User: The target is an ACT domain-containing protein from a Euryarchaeota archaeon: MSLLRGVVSLKQFEIFIKNRPGELARVAEALAANGINIVAIASERTRKPMIKIVTNDEQSTQSALSNGKFKFEEHELIVLELSDSPGELVKIARKLANRGLNVESIHILGRQDEYTRIGIVVDNIEKAKDALRL
The starting minibinder has 83 residues: SYIEFLLKQAEKAGKEYLKEFGFSEDIDNISVSLSEDDNNRVTVIASLKKKEDGKNIWVIILIALDKNGEVIEFSEIEEVEVN

The predicted pose of the binder on its target:
Amino acid sequence: MSLLRGVVSLKQFEIFIKNRPGELARVAEALAANGINIVAIASERTRKPMIKIVTNDEQSTQSALSNGKFKFEEHELIVLELSDSPGELVKIARKLANRGLNVESIHILGRQDEYTRIGIVVDNIEKAKDALRL
Amino acid sequence: SYIEFLLKQAEKAGKEYLKEFGFSEDIDNISVSLSEDDNNRVTVIASLKKKEDGKNIWVIILIALDKNGEVIEFSEIEEVEVN
Repeated sequence: MSLLRGVVSLKQFEIFIKNRPGELARVAEALAANGINIVAIASERTRKPMIKIVTNDEQSTQSALSNGKFKFEEHELIVLELSDSPGELVKIARKLANRGLNVESIHILGRQDEYTRIGIVVDNIEKAKDALRL
Repeated sequence: SYIEFLLKQAEKAGKEYLKEFGFSEDIDNISVSLSEDDNNRVTVIASLKKKEDGKNIWVIILIALDKNGEVIEFSEIEEVEVN
């Protein structure tokens, strides 16, 4: 998995997988075969097994997943750069919660020097941007 | 795969940490971001959504792993009430 250098991706891909071994590897191999770097990856425990990824090439990812016959959805990210101080992420989460916003996922997109880039998926992106003064 | 290995290690570490603090619910998601610094550390967010007294609570834990999947550091993250 490559580091998040030069990535300006604004989307998360939710990929619905079968509940059996090797499904994550199948996704990763399809992306690697197309030269796509996975920036962040997460799994979710629901009735529908799924993984969530952020990559460095949204168009190629969409094509690779379609060609591999994966079922997937796309979600817009809010990308933030936070200082590498403890509690910065909690401050963001609290601001969103105070506005009644649901954070569906958080990804660490990269760390460089004293800053951490995060991507978040929220239920109302315009309200979230307003709450965070973006 | 290595990514799958890291995700499983992060999930295990996150579950063990939450269990020590009295949480036993399944983790809703795990995000693994490979961030290499001078220490070659992998930073992970583990989060858990739970219900407590009719409220939805999001517990966030920041975990640092080495490249072998061993826990280097936990940063305890405050519980956040969500809708």
What is the site like?

Reply: It spans the target's strands V39–E44 and I106–I108, the loop carrying R45, and helices around L24 and V90. All structures and binding effects here are computed, not measured. The starting design, our first reference, has no reliable pose.

User: Is a mutant with I to R at position 3, L to F at 7 and N to S at 83 predicted to bind less well than the reference?

Reply: Yes, less well. It also lacks a reliable pose, so contacts cannot explain why.

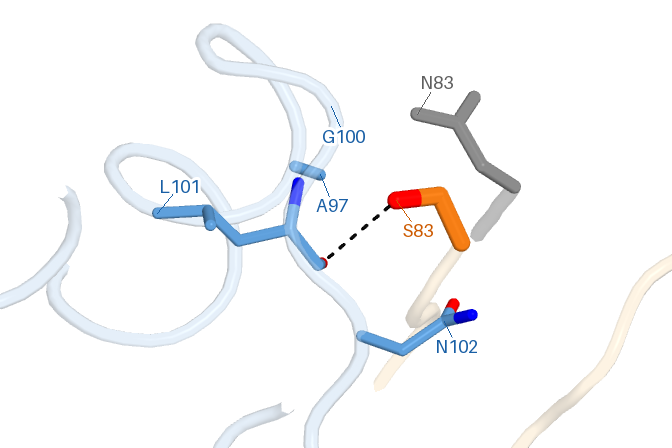
N to S at 83 near target A97 and G100–N102, with the old side chain gray, the new one orange and target residues blue. Here and below, any dashes link polar atoms that lie close in one sampled model; the text counts only contacts that most of the models share.

User: What would you expect from L to E at position 7, K to V at 15 and D to E at 28?

Reply: Weaker binding, likely. Again there is no trustworthy interface to interpret.

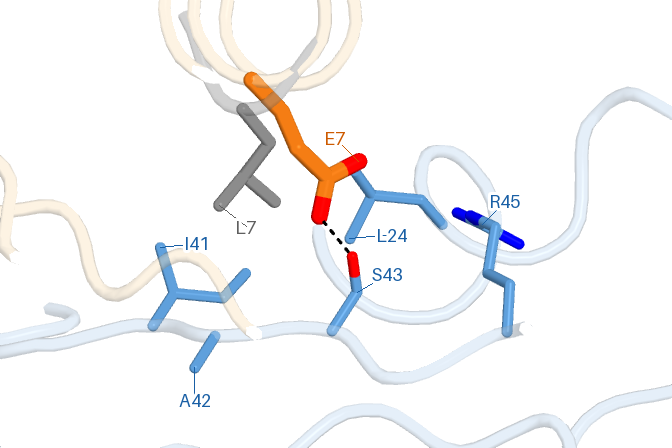
L to E at 7, with target L24, I41–S43 and R45.

User: Does E to W at position 78, in the binder's fifth strand, compromise recognition?

Reply: No, predicted recognition improves greatly, and this becomes the reference. A confident pose appears, with W78 against target V90. That greasy surface probably accepts an uncharged side chain more readily than a carboxylate, which is costly to strip of water.

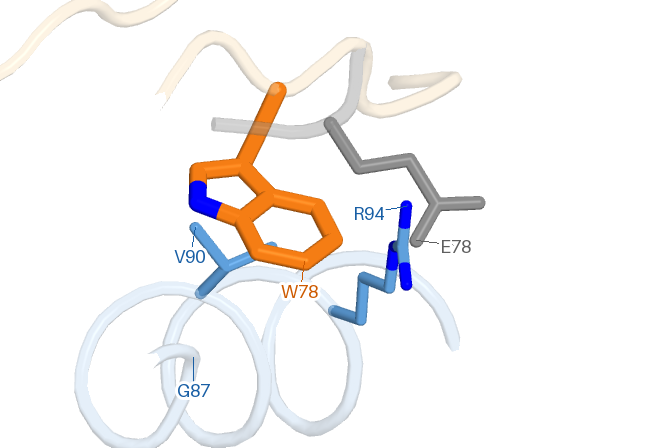
E to W at 78, with target G87, V90 and R94.

User: Binder L34 touches target I38 and I41 and pairs its backbone with V39; I61 has no steady partner. Does L to I at position 34 with I to P at 61 bind less well?

Reply: Yes, far less well in the prediction. The binder's first strand slides, pairing I34 with target I41 and V32 with target S43. Proline lacks a backbone NH and may disrupt the binder's third strand, though neither mutation is isolated.

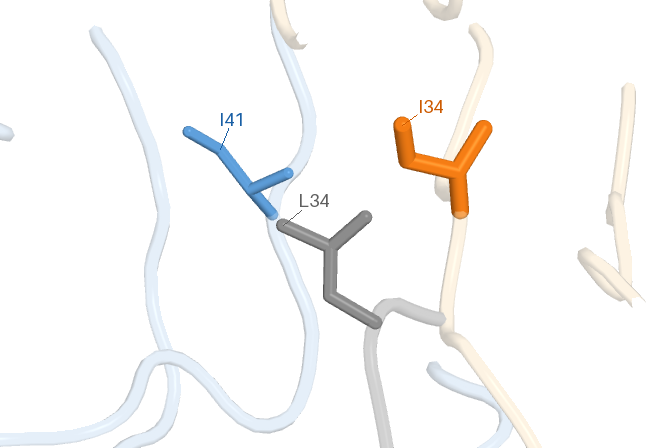
L to I at 34 beside target I41, with the old binder overlaid on the new pose.

User: Binder V32 pairs with target I41, L34 with target V39, and E76 has no lasting contact. What about V to I at position 32, L to V at 34 and E to A at 76?

Reply: Expect weaker binding, probably. The pairing slides to target S43 and I41, A76 grazes target P86, and binder V80 trades target R94 for V90. These contacts single out no culprit.

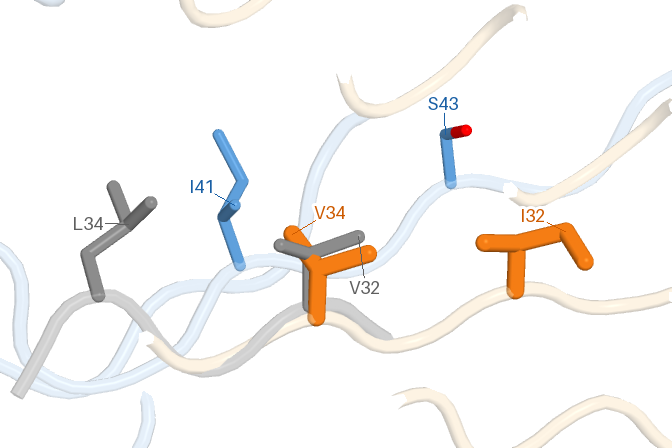
L to V at 34 and V to I at 32, with target I41 and S43 and the old binder overlaid on the new pose.

User: Binder D28 brushes target S43–R45, and E79's backbone hydrogen-bonds to target R94. Is recognition compromised by D to I at position 28 with E to F at 79?

Reply: Yes, severely in the model, and no reliable pose remains. Both swap an acid for a greasy group near a target arginine, which may be unfavorable, but their effects cannot be separated.

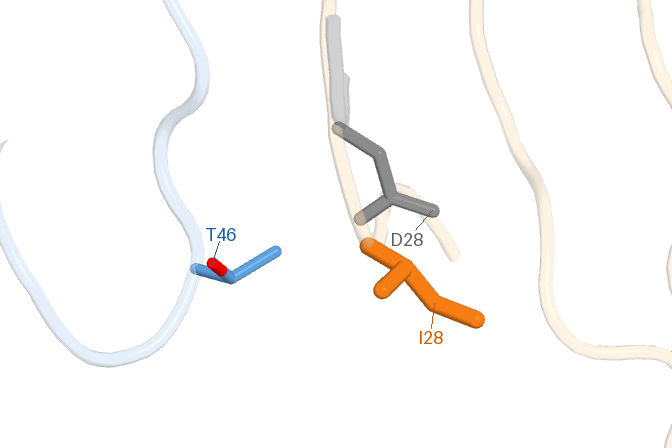
D to I at 28 near target T46, with the mutant overlaid on the earlier pose.

User: Binder E11, in the first helix, forms a salt bridge with target R45. Does E to M at position 11 weaken binding?

Reply: No, it is predicted to bind about as well. M11 finds no steady partner, so this bridge seems dispensable, perhaps because water competes for the charges. The reference stays.

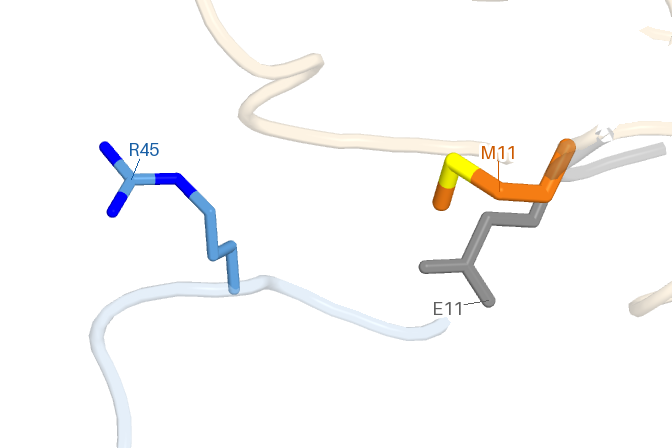
E to M at 11, with target R45.

User: The binder's loop residue D38 makes a salt bridge with target R111. What would you expect from D to S at position 38?

Reply: Expect roughly unchanged binding, so the reference stays. The bridge disappears while binder V80 gains contact with target V90; the bridge apparently matters little, or its loss is offset.

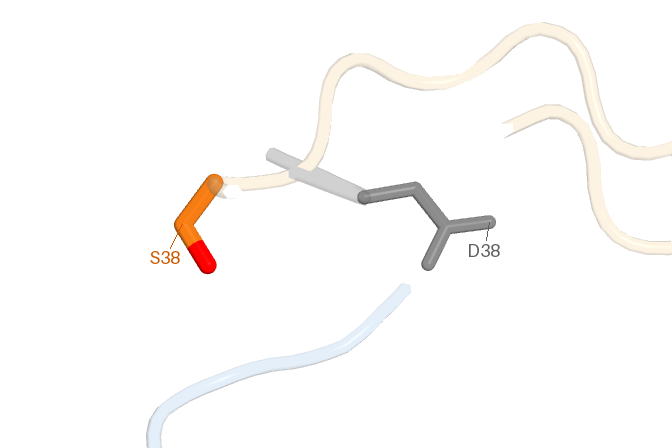
D to S at 38, with the old binder overlaid on the new pose and no target residue close enough to draw.

User: Binder K15 has no stable contact, and I27 skims target R45. Do K to E at position 15 and I to L at 27 compromise recognition?

Reply: No, predicted recognition improves, and both enter the reference. E15 forms a salt bridge with target R45, while L27 lightly touches R45 and T46. Turning potential repulsion into attraction is a plausible reason, though the leucine may contribute.

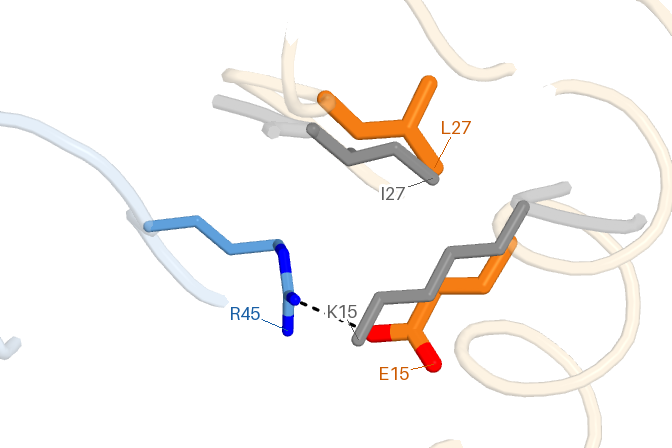
I to L at 27 and K to E at 15, with target R45.

User: Binder I60, in the third strand, rests on target L89. Does I to T at position 60 bind less well?

Reply: Yes, the computed binding is much weaker. T60 loses that contact, and binder I45, W58 and W78 lose target H107, A93 and P86, respectively. A smaller, polar side chain probably loosens the whole hydrophobic cluster.

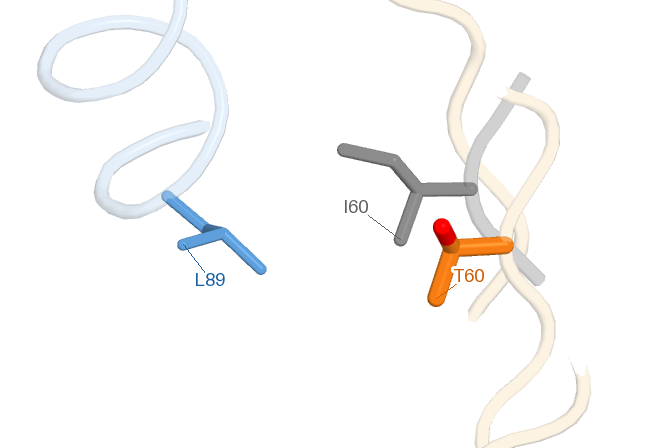
I to T at 60, with target L89.

User: Binder E4 lies against target L24, while S33 touches target I108 and hydrogen-bonds to its backbone. What should E to T at position 4 with S to K at 33 do?

Reply: Expect far weaker binding, with no dependable pose. A long, charged lysine may not fit where serine tucks against the target's backbone, although position 4 could share the blame.

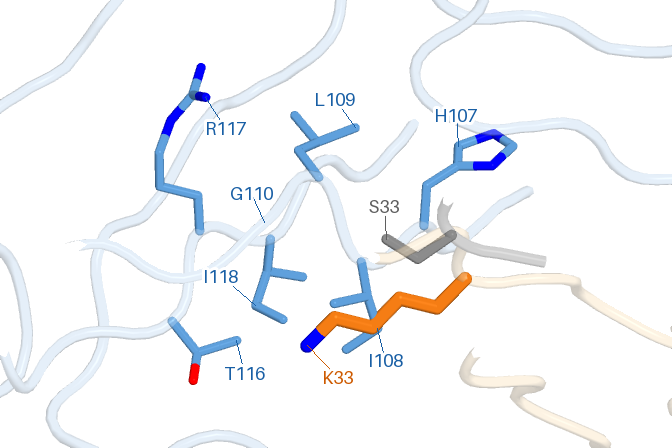
S to K at 33 near target H107–G110 and I118, with the mutant overlaid on the earlier pose.

User: Binder V32 pairs its backbone with target I41. Does V to W at position 32 compromise recognition?

Reply: Yes, in the prediction. W32 pairs with target S43 instead, binder S35 gains a hydrogen bond to target I108, and binder I45 loses target H107. The bulky ring may be hard to accommodate, but the contacts leave the cause unclear.

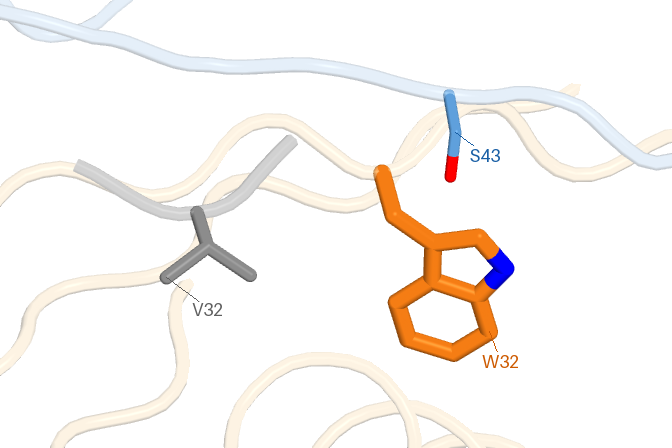
V to W at 32 beside target S43, with the old binder overlaid on the new pose.

User: Binder S31 hydrogen-bonds to target H107, and binder I45 covers target I106–I108. Do S to N at position 31 and I to L at 45 weaken binding?

Reply: No, modelled binding is about the same, and neither is kept. Both lose target H107, and binder W58 loses target A93. L45 still covers target I106 and I108, and binder S35 gains target L109, which may be enough.

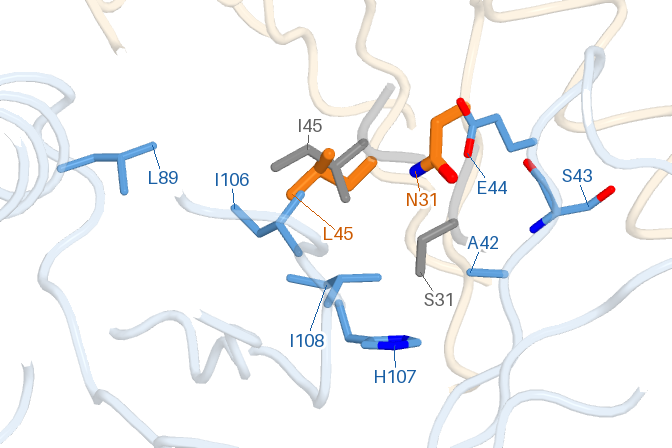
I to L at 45 and S to N at 31, with target A42–E44, L89 and I106–I108.

User: Binder L7 only grazes target I41 and S43. What do you expect from L to Y at position 7, again with I to L at 45?

Reply: Weaker binding, likely, even though Y7 reaches target L24 and hydrogen-bonds to S43. Since L45 was tolerated alongside N31, suspicion falls on tyrosine's bulk, or on binder R41 now approaching the like-charged target R111. Extra contacts need not help.

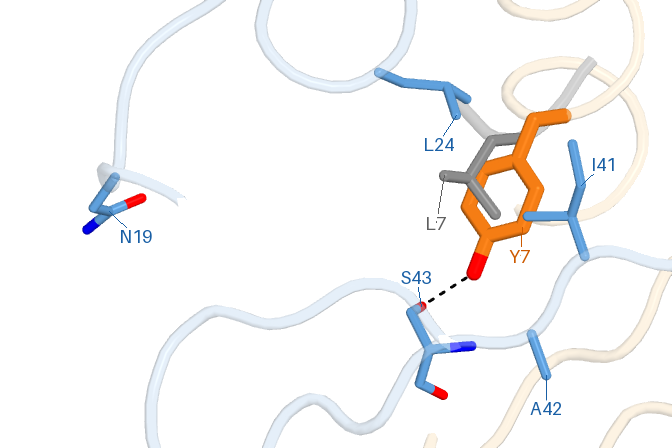
L to Y at 7, with target N19, L24 and I41–S43.

User: Binder E4 touches target L24, and W58 lies across target A93, V103 and I106. Is recognition compromised by E to I at position 4 with W to H at 58?

Reply: Yes, it is predicted to suffer. I4 extends to target A25 and A28, but H58 hardly reaches target I106. Losing tryptophan's broad nonpolar face probably outweighs any gain, though neither mutation is isolated.

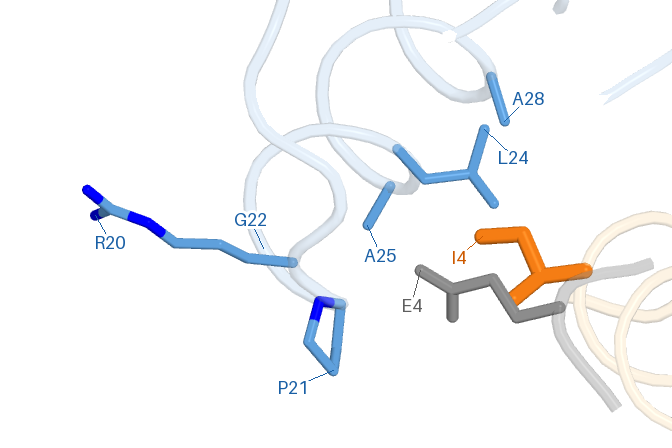
E to I at 4, with target R20–G22, L24, A25 and A28.

User: Binder L34 pairs with target V39, T43 touches target I108, and W78 covers target P86 and V90. Does combining L to I at position 34, T to N at 43 and W to Q at 78 bind less well?

Reply: No, it is predicted to bind better, and all three join the reference. I34 pairs with target I41, while N43 and Q78 keep their predecessors' contacts. Binder S33 and S35 gain hydrogen bonds to the backbone of target I106 and I108, which may explain the improvement, though no single mutation can claim it. Position 78 evidently needs no aromatic ring, and proline now looks the likelier problem in the earlier I34 mutant.

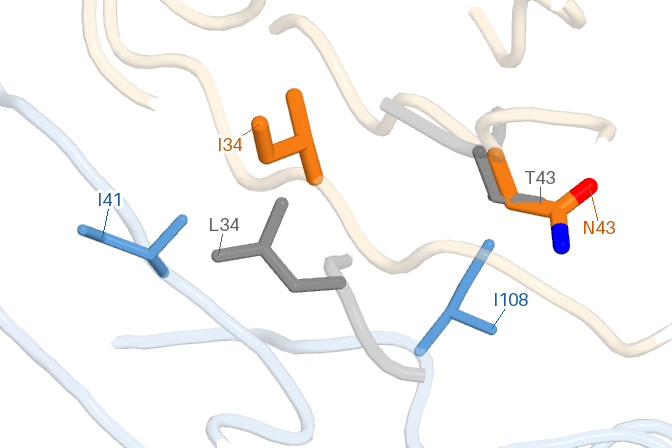
L to I at 34 and T to N at 43, with target I41 and I108 and the old binder overlaid on the new pose.

User: Binder D28 skims target R45 and T46, and L62 sits on target P86. What about D to E at position 28 with L to V at 62?

Reply: Expect little change in binding; the reference stays. E28 keeps the same light contacts, and V62 brushes target P86, I108 and R111. Both preserve the side chain's character, which probably suffices.

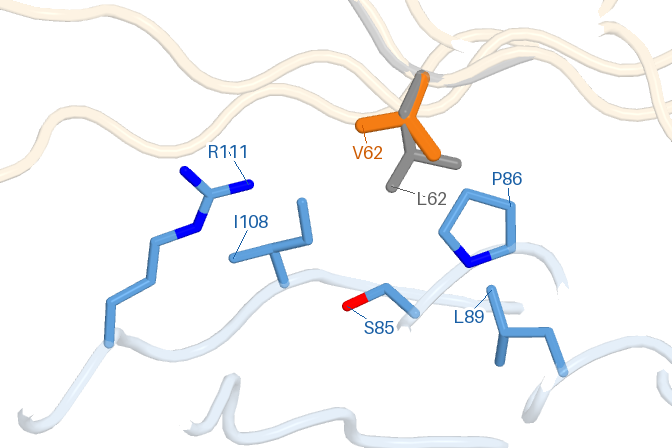
L to V at 62, with target S85, P86, L89, I108 and R111.

User: Binder I3 contacts target L24 and I41. Does I to K at position 3 compromise recognition?

Reply: No, predicted recognition is essentially unaffected, and the reference stays. K3 lies against target I38 and I41, its hydrocarbon stem perhaps standing in for isoleucine.

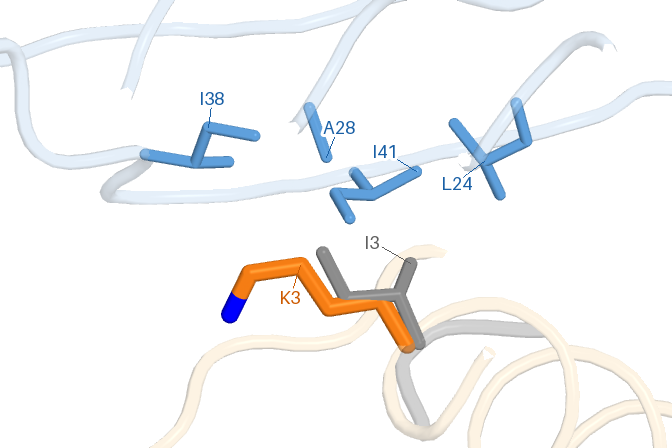
I to K at 3, with target L24, A28, I38 and I41.

User: Binder L27's backbone hydrogen-bonds to target R45, and N43 touches target I108. Do L to F at position 27 and N to L at 43 weaken binding?

Reply: Yes, according to the prediction. L43 adds target R111, but F27 only grazes target R45. Nearby backbone bonds rearrange, and binder E11 loses a salt bridge to target K48. A disturbed loop may be responsible, though either mutation could matter.

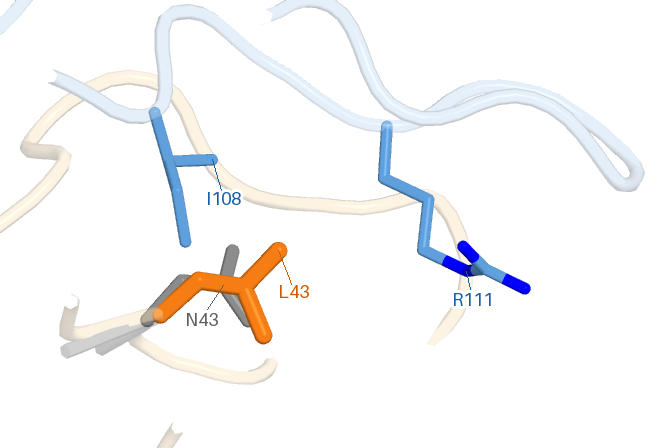
N to L at 43, with target I108 and R111.

User: Which design is best overall?

Reply: The reference carrying E15, L27, I34, N43 and Q78, predicted to bind far better than the start: SYIEFLLKQAEKAGEEYLKEFGFSEDLDNISVSISEDDNNRVNVIASLKKKEDGKNIWVIILIALDKNGEVIEFSEIQEVEVN

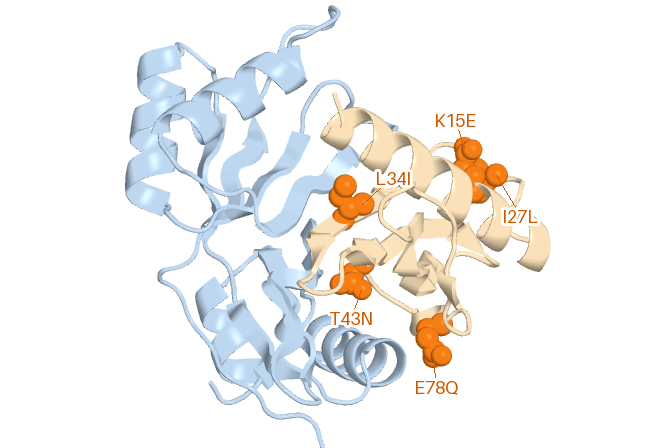
The final complex, with the target pale blue, the binder pale orange and side chains that differ from the start as orange spheres.

User: What does this target want from a binder?

Reply: The predictions favor backbone pairing of binder positions 30, 32 and 34 with target R45, S43 and I41, with small serines at 33 and 35 hydrogen-bonding to the target's backbone. They favor nonpolar cover from binder I45, W58, L62 and V80 over target I106–I108 and the P86–R94 helix. I60 is worth keeping, though it makes no steady target contact in the final model. Position 78 suits an uncharged side chain, W or Q, against target V90. Acids at 11 and 15 complement target R45, although the one at 11 appears dispensable.

They disfavor glutamate at 78, threonine at 60 and tryptophan at 32. Less certainly, since these come in combinations, avoid lysine at 33, proline at 61, histidine at 58, aromatics at 7 or 27, and greasy replacements for the acids at 28 and 79.